# Tuning a minibinder against a class I SAM-dependent methyltransferase

Target sequence: MDERVPPELADHPDRIRWNAKHDPDAPVRPAHPLAAEALRAAPGGPVLDLACGASGAALLAAAAGRPVTAVDISDIALARLGAEARRRGLAGLVTLVQADLGTWRPPTGFAAVLCTGFWDRAVFAAALGAVVPGGVLAWEAFTTEARRDRPRLPPEWCLGPGEPASLLPDGFRVLDARDVPGGKRRLLARS

Starting binder sequence: MFDYVNGFDIEKGDAYVYLYVSSEEESQELFEKLQDLFEELKKEGYLVFVIYRPKEELEKALR

A model of the two together, with the target as the first chain:
């Protein structure tokens, strides 16, 4: 057990669940396609990758020269992402944060905020506040339709009708919103 | 200003920065205040990991 893990996360069910799914020796997964779309739409500036896992979205942002903050509850996922960032010479652009998004408030000032596998309405609201004027928010999460093939998926982890676009405050514009295969919904929005 | 940073450790080019906090608001404030520290560590060649710990741990260690 890594002594660096804070006590409130050591026995956290989500950390345990996600650590069990990560192979510490497996390669980092490719960037989610929404990451490239978000980076093309975003102005220059730093990127926030929420619930980043061991995926290549943060690395894609860093390879484009953007400072990236990558946040996840899994210490194993962050270690895998960090090792790959170092191997690619990208460590100078990456900050890795271990946190439970339910109790973490992001900093502000991001040109792009990404999240592609997590849903919580309070976290979504906080993420919107992290986007600079003219920046983008990119989100993909399961809808309740996903529960037909994944009946153990809690309904509170799923987007409701019209979400997340229906939750955008005044001043955000939808650039893309669509349902995609696998019972998921994708949003790209500009502030 | 580094009032809430009580240390970091270095292992194989990794810098683990411990932020001792008691609230979500303090977590946000401290993370924002410490961006210059994170950038300095990166300039020195470290990969930066940020880990939040309960403020009580720091207070107990000082007793």
């Amino acid at each position: 057990m890594d002594e660096r893990v804070p006590p409130e996360l050591a026995d956290h069910p989500d950390r345990i669940r996600w650590n069990a799914k990560h192979d510490p020796d497996a390669p980092v997964r490719p960037a989610h396609p929404l990451a490239a779309e978000a980076l093309r739409a975003a102005p220059g500036g730093p990127v926030l990758d929420l619930a980043c896992g061991a995926s290549g979205a943060a690395l894609l942002a860093a390879a484009a020269g953007r400072p990236v903050t990558a946040v996840d509850i899994s210490d194993i996922a962050l270690a895998r992402l960090g090792a790959e960032a170092r191997r690619r010479g990208l460590a100078g652009l990456v900050t890795l944060v271990q946190a439970d998004l339910g109790t973490w408030r992001p900093p502000t000032g991001f040109a792009a905020v990404l999240c592609t596998g997590f849903w919580d309405r309070a976290v979504f609201a906080a993420a919107l506040g992290a986007v600079v004027p003219g920046g983008v928010l990119a989100w993909e999460a399961f809808t309740t339709e996903a529960r037909r093939d994944r009946p153990r998926l809690p309904p509170e982890w799923c987007l409701g009708p019209g979400e997340p676009a229906s939750l955008l405050p005044d001043g955000f514009r939808v650039l893309d919103a669509r349902d995609v295969p696998g019972g998921k919904r994708r949003l790209l929005a500009r502030s | 200003m580094f009032d809430y940073v009580n240390g970091f450790d270095i292992e194989k080019g990794d810098a683990y920065v411990y932020l001792y906090v008691s609230s979500e608001e303090e977590s946000q404030e401290l993370f924002e205040k410490l961006q210059d520290l994170f950038e300095e560590l990166k300039k020195e060649g470290y990969l930066v990991f940020v880990i939040y710990r309960p403020k009580e741990e720091l207070e107990k260690a000082l007793r």

The target was a class I SAM-dependent methyltransferase from Thermomonosporaceae, and the binder had 63 residues. The binder's third strand paired with the target strand carrying Leu96 and Gln98, while its first helix lay against the target loop from Thr103 to Thr108. Target Arg4 and Arg86 flanked the site.

All structures and binding effects here were computed, not observed. Each step made one mutation in the binder and compared the result with the parent sequence, the best design up to that point.

## Step 1: Gln28Arg

Gln28, in the binder's first helix, packed against target Arg105 and hydrogen-bonded to the backbone of Pro106. Arginine was predicted to leave binding about unchanged, so the parent sequence stayed. It lay along target Arg105, Pro106 and Pro107 without the hydrogen bond, perhaps an even trade.

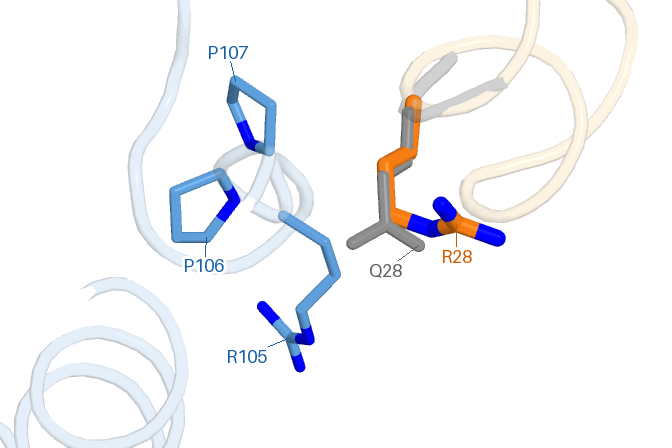
Gln28Arg beside target Arg105, Pro106 and Pro107, with the old side chain gray, the new one orange and target residues blue. Throughout, dashed lines are the polar contacts of just the one model drawn; a bond that most other predictions lack is treated as absent in the text.

## Step 2: Phe38Met

Phe38, further along the helix, only grazed target Thr95. The change to methionine was computed to be neutral and was not kept. Methionine grazed the same residue, suggesting that neither hydrophobic side chain contributed much to the interface.

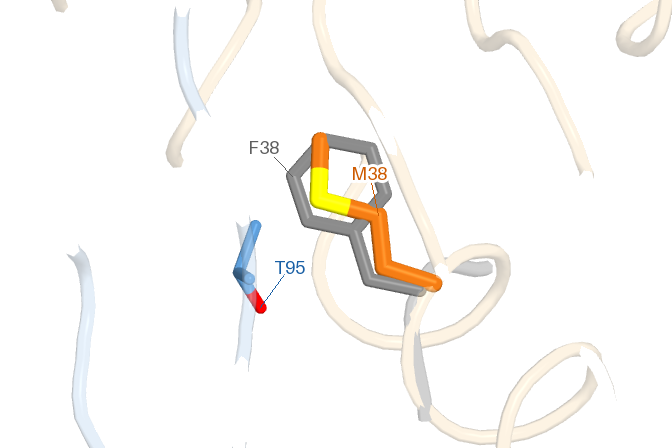
Phe38Met near target Thr95.

## Step 3: Lys43Arg

Lys43, in the same helix, had no lasting contact with the target. With arginine there, the design was predicted to bind about as tightly, and lysine stayed. Arginine kept the positive charge and likewise found no partner.

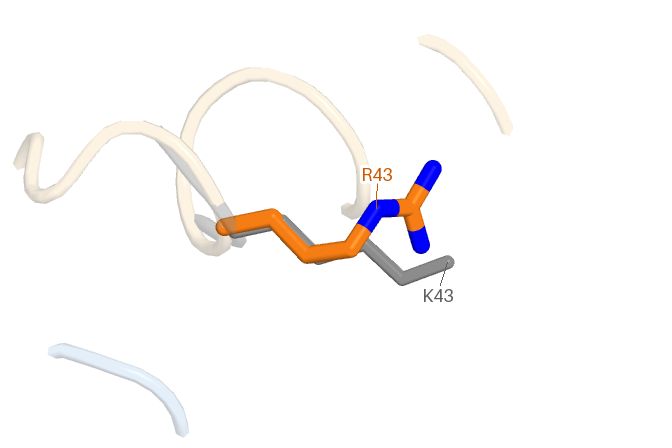
Lys43Arg, with no target residue close enough to draw.

## Step 4: Ser27Thr

Ser27, also in the first helix, made no steady target contact. Threonine was predicted to strengthen binding, and this design became the parent sequence.

Thr27 packed against target Trp104 and hydrogen-bonded to the backbone of Arg105. Its extra methyl group probably supplied packing and helped hold the hydroxyl in position. Nearby, binder Glu25 gained contact with target Arg105, and binder Glu32 added a hydrogen bond to target Thr108.

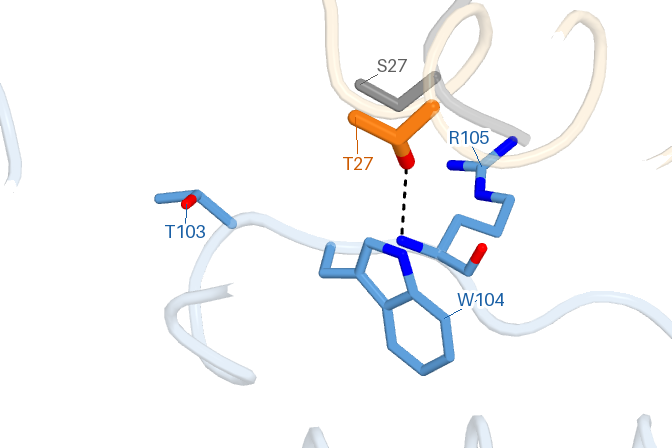
Ser27Thr beside target Thr103, Trp104 and Arg105.

## Step 5: Leu47Ala

Leu47, in the binder's third strand, packed against target Gly82, Arg86, Ala91 and Leu96. Alanine was predicted to weaken binding, so leucine was retained. Ala47 touched only Arg86 of that group, and its lone methyl probably left this largely nonpolar hollow underfilled.

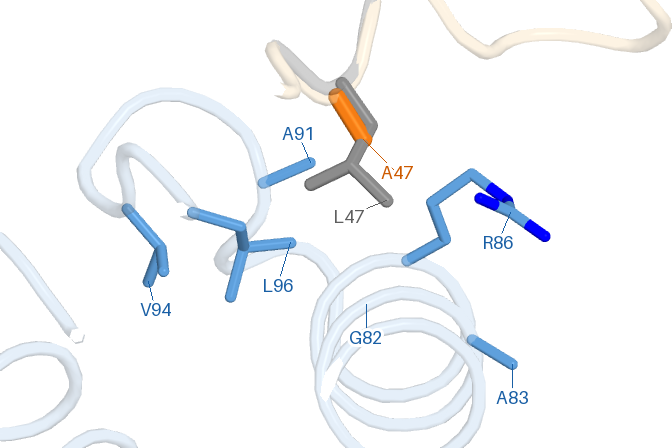
Leu47Ala among target Gly82, Arg86, Ala91 and Leu96.

## Step 6: Leu47Ile

The same leucine, lodged between the target's Gly82 helix and Leu96 strand, was next exchanged for its isomer. Predicted binding hardly moved, and the parent sequence stood. Ile47 touched target Arg86 and Ala91 but not Gly82 or Leu96. Equal hydrophobic bulk may have been enough despite the different branching.

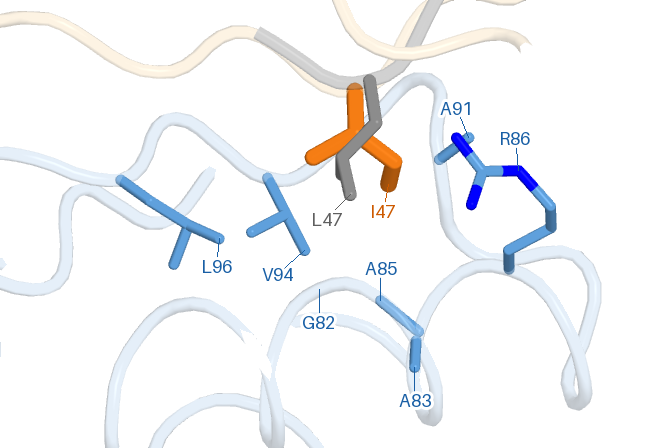
Leu47Ile among target Gly82, Arg86, Ala91 and Leu96.

## Step 7: Tyr52Val

Tyr52, in the third strand, packed against target Val97 and Trp104 and hydrogen-bonded to the latter. The valine variant was predicted to bind much more weakly and was discarded.

Val52 still touched target Trp104 but lost Val97 and the hydrogen bond. Binder Thr27 also lost its bond to the backbone of target Arg105, so the tyrosine may have supported the neighboring helix contacts as well as its own.

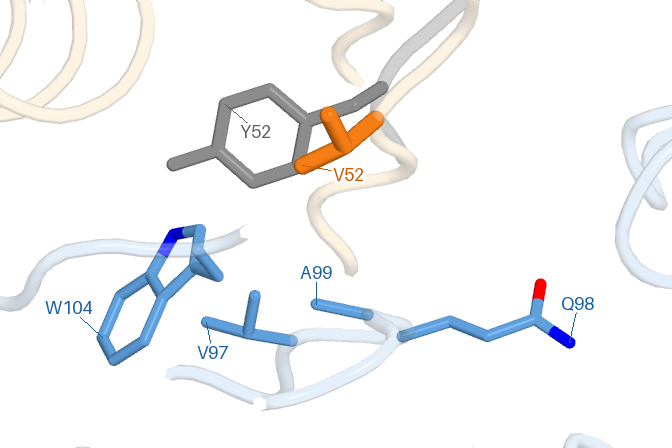
Tyr52Val near target Val97, Gln98 and Trp104.

## Step 8: Ile51Tyr

Ile51, on the same strand, packed against target Arg4 and Pro6. Tyrosine was computed to be favorable and joined Thr27 in the parent sequence.

Tyr51 packed against target Arg4 and Gln98, plausibly because a broad ring with a polar tip suits those long polar side chains. Binder Lys12 gained a backbone hydrogen bond to target Arg86. Meanwhile, target Arg4 lost its salt bridges with binder Asp9 and Glu11 and its hydrogen bond with binder Tyr18, so these appeared dispensable.

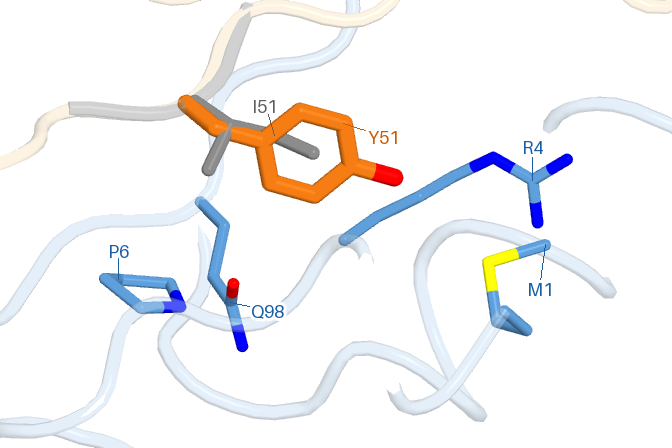
Ile51Tyr near target Arg4, Pro6 and Gln98.

## Step 9: Arg53Met

Arg53, in the third strand, hydrogen-bonded to the backbone of target Glu3 and Arg4 and packed against Pro6. Methionine was predicted to weaken binding sharply, and arginine stayed.

The binder shifted on the target, leaving Met53 against target Pro6, Glu8 and Leu9. Methionine cannot donate side-chain hydrogen bonds to backbone carbonyls, so the mutation probably removed an anchor that nonpolar packing could not replace.

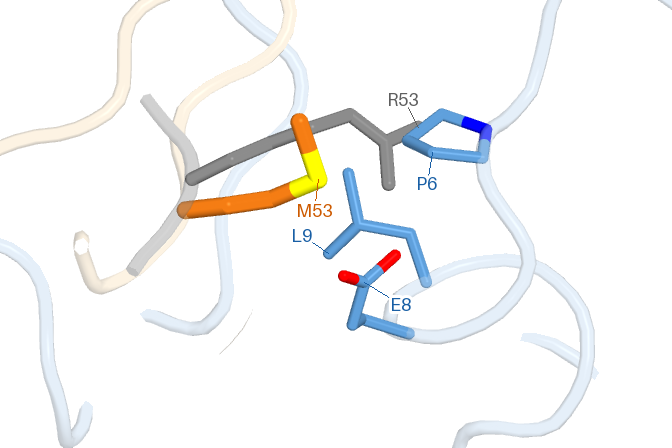
Arg53Met near target Pro6, Glu8 and Leu9, with the parent binder overlaid on the mutant's pose.

## Step 10: Leu47Val

In the current parent sequence, Leu47 packed against target Gly82, Ala91 and Leu96. Valine was computed to be strongly unfavorable and was dropped.

Val47 kept Ala91 and Leu96 but missed Gly82, while binder Glu24 and Thr27 lost their packing on target Trp104. Like alanine, valine may have been too small. The local contacts did not explain why its penalty was larger, though the two were tested in different parent sequences.

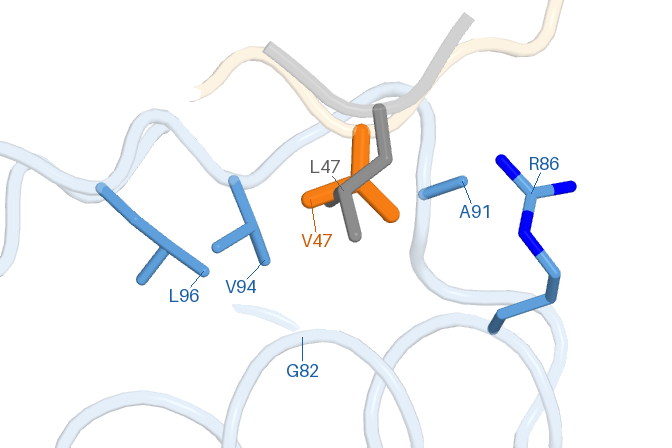
Leu47Val among target Gly82, Ala91 and Leu96.

## Step 11: Gln28Arg

This mutation returned, now alongside Thr27 and Tyr51. Gln28 still packed against target Arg105 and bonded to the backbone of Pro106. The variant was predicted to bind more weakly, so glutamine remained.

Arg28 made the same contacts as in step 1, but binder Glu24 lost its packing on target Trp104, and binder Glu25 on target Arg105. The trade may have cost more here because arginine disturbed neighboring contacts that the starting design lacked.

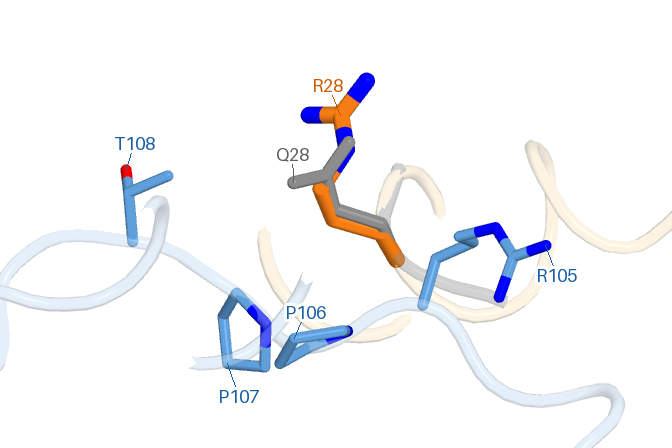
Gln28Arg beside target Arg105, Pro106, Pro107 and Thr108.

## Step 12: Thr27Ala

Thr27 packed against target Trp104 and bonded to the backbone of Arg105. Alanine was predicted to weaken binding and was not adopted. Ala27 made no steady target contact, as might be expected without the hydroxyl and branch. A new salt bridge between binder Glu24 and target Arg105 evidently did not compensate.

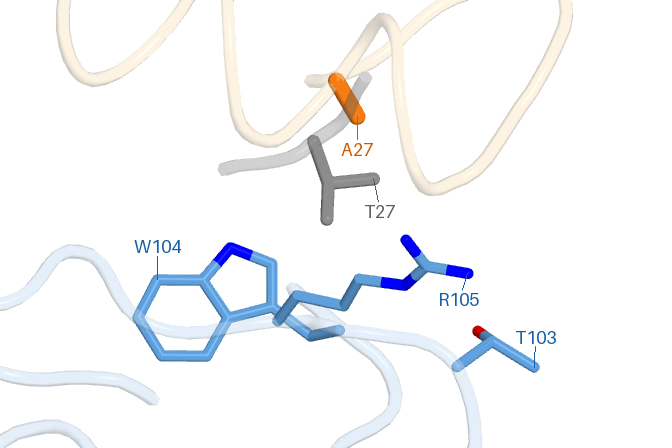
Thr27Ala beside target Thr103, Trp104 and Arg105.

## Step 13: Ile10Glu

Ile10 sat in a binder loop without lasting target contact. Glutamate was computed to make little difference, and the parent sequence was kept. Glu10 did not engage the target either, so its charge apparently added nothing, despite the arginines around the site.

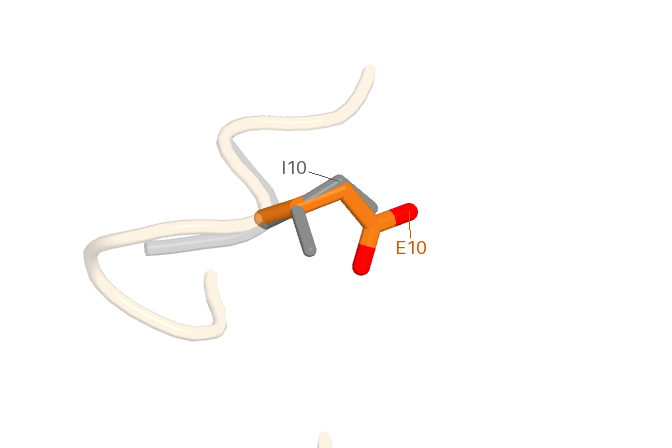
Ile10Glu, with no target residue within drawing range.

## Step 14: Val50Trp

Val50 lay at the center of the strand pairing, forming backbone hydrogen bonds with target Leu96 and Gln98 and packing against Val97. Tryptophan was predicted to weaken binding greatly and was rejected. No reliable bound arrangement emerged, so its contacts could not be read. The bulky indole probably did not fit between the closely paired chains.

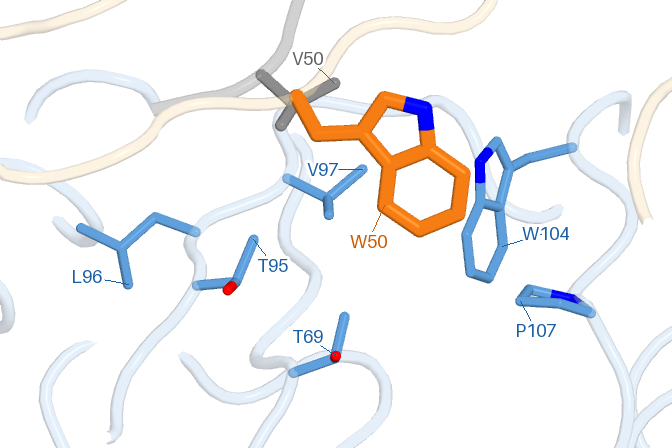
Val50Trp near target Thr95, Leu96, Val97 and Trp104.

## Step 15: Glu32Tyr

Glu32, in the first helix, packed against target Pro107 and hydrogen-bonded to Thr108, including its backbone. Tyrosine was computed to be unfavorable, leaving the parent sequence in place. Tyr32 held no steady target contact. A flexible carboxylate could accept hydrogen bonds from this loop in a way the rigid ring apparently could not.

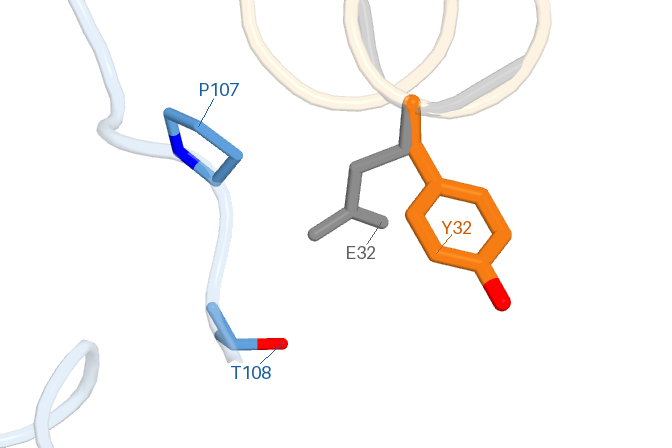
Glu32Tyr near target Pro107 and Thr108.

## Step 16: Pro54Arg

Pro54, at the end of the third strand, packed against target Glu8. The arginine variant was predicted to bind more weakly, so proline stayed. Despite their opposite charges, Arg54 only brushed target Glu8 and formed no salt bridge. Proline's compact ring and constrained backbone may have suited this edge better.

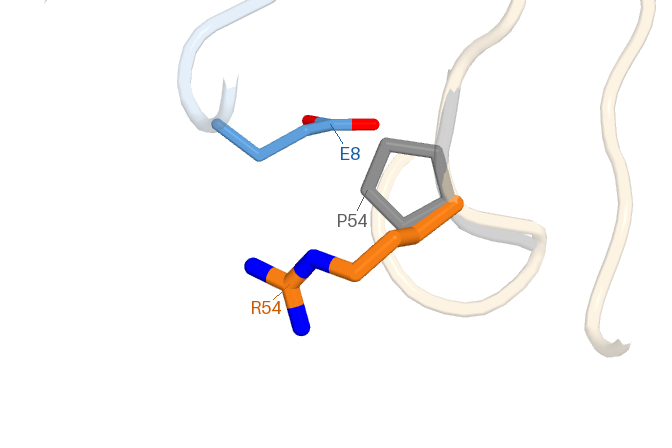
Pro54Arg near target Glu8.

## Step 17: Thr27Ser

Thr27, which touched target Trp104 and bonded to the backbone of Arg105, was changed back to serine. The reversion was predicted to weaken binding, and threonine was retained. Ser27 scarcely reached target Arg105 and lost both interactions. Together with steps 4 and 12, this suggested that the hydroxyl needed the accompanying methyl group to engage the loop.

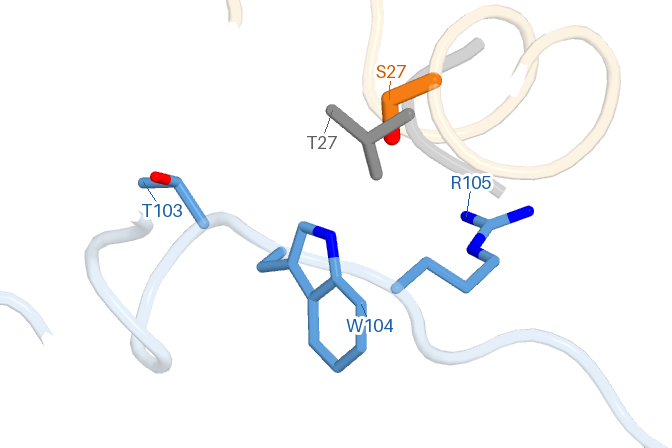
Thr27Ser beside target Thr103, Trp104 and Arg105.

## The resulting design

The best design was Ser27Thr + Ile51Tyr. It was predicted to bind more tightly than the starting binder, with a confidently modelled interface.

Final binder sequence: MFDYVNGFDIEKGDAYVYLYVSSEEETQELFEKLQDLFEELKKEGYLVFVYYRPKEELEKALR

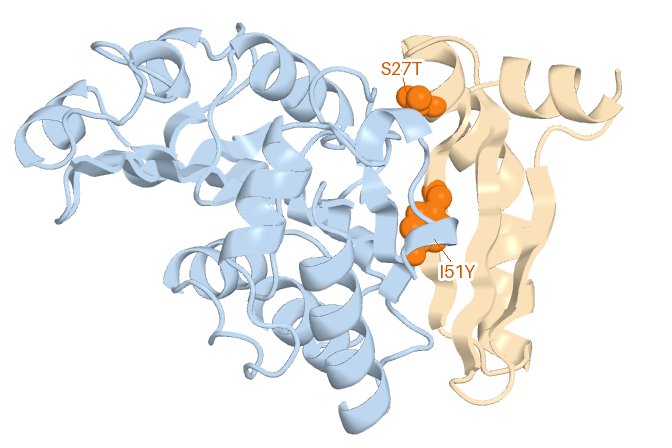
The whole final complex, with the target pale blue, the binder pale orange and the side chains that differ from the start as orange spheres.

## What this target wants from a binder

The predictions favored a binder strand paired with target Leu96 and Gln98, with compact valine at binder position 50. On that strand, position 47 called for a hydrophobic side chain the size of leucine or isoleucine. Tyrosine suited position 51, against target Arg4 and Gln98, and position 52, bonded to target Trp104. Binder Arg53 supplied hydrogen bonds to the target's N-terminal backbone, with Pro54 preferred beside it.

On the binder helix, the predictions favored polar residues fitted to the target loop: Thr27 against Trp104 and Arg105, Gln28 at Pro106, and Glu32 at Thr108. Binder Phe31 and Lys42, near target Thr95, and binder Phe49, against target Leu96, also lined the interface but were never varied.

The changes to avoid, by these predictions, were shrinking binder positions 27, 47 or 52, crowding position 50, and giving up the hydrogen bonds at 28, 32 or 53. Extra salt bridges did not rescue poorer fits, and the mutations tried at peripheral positions 10, 38 and 43 brought no computed gain.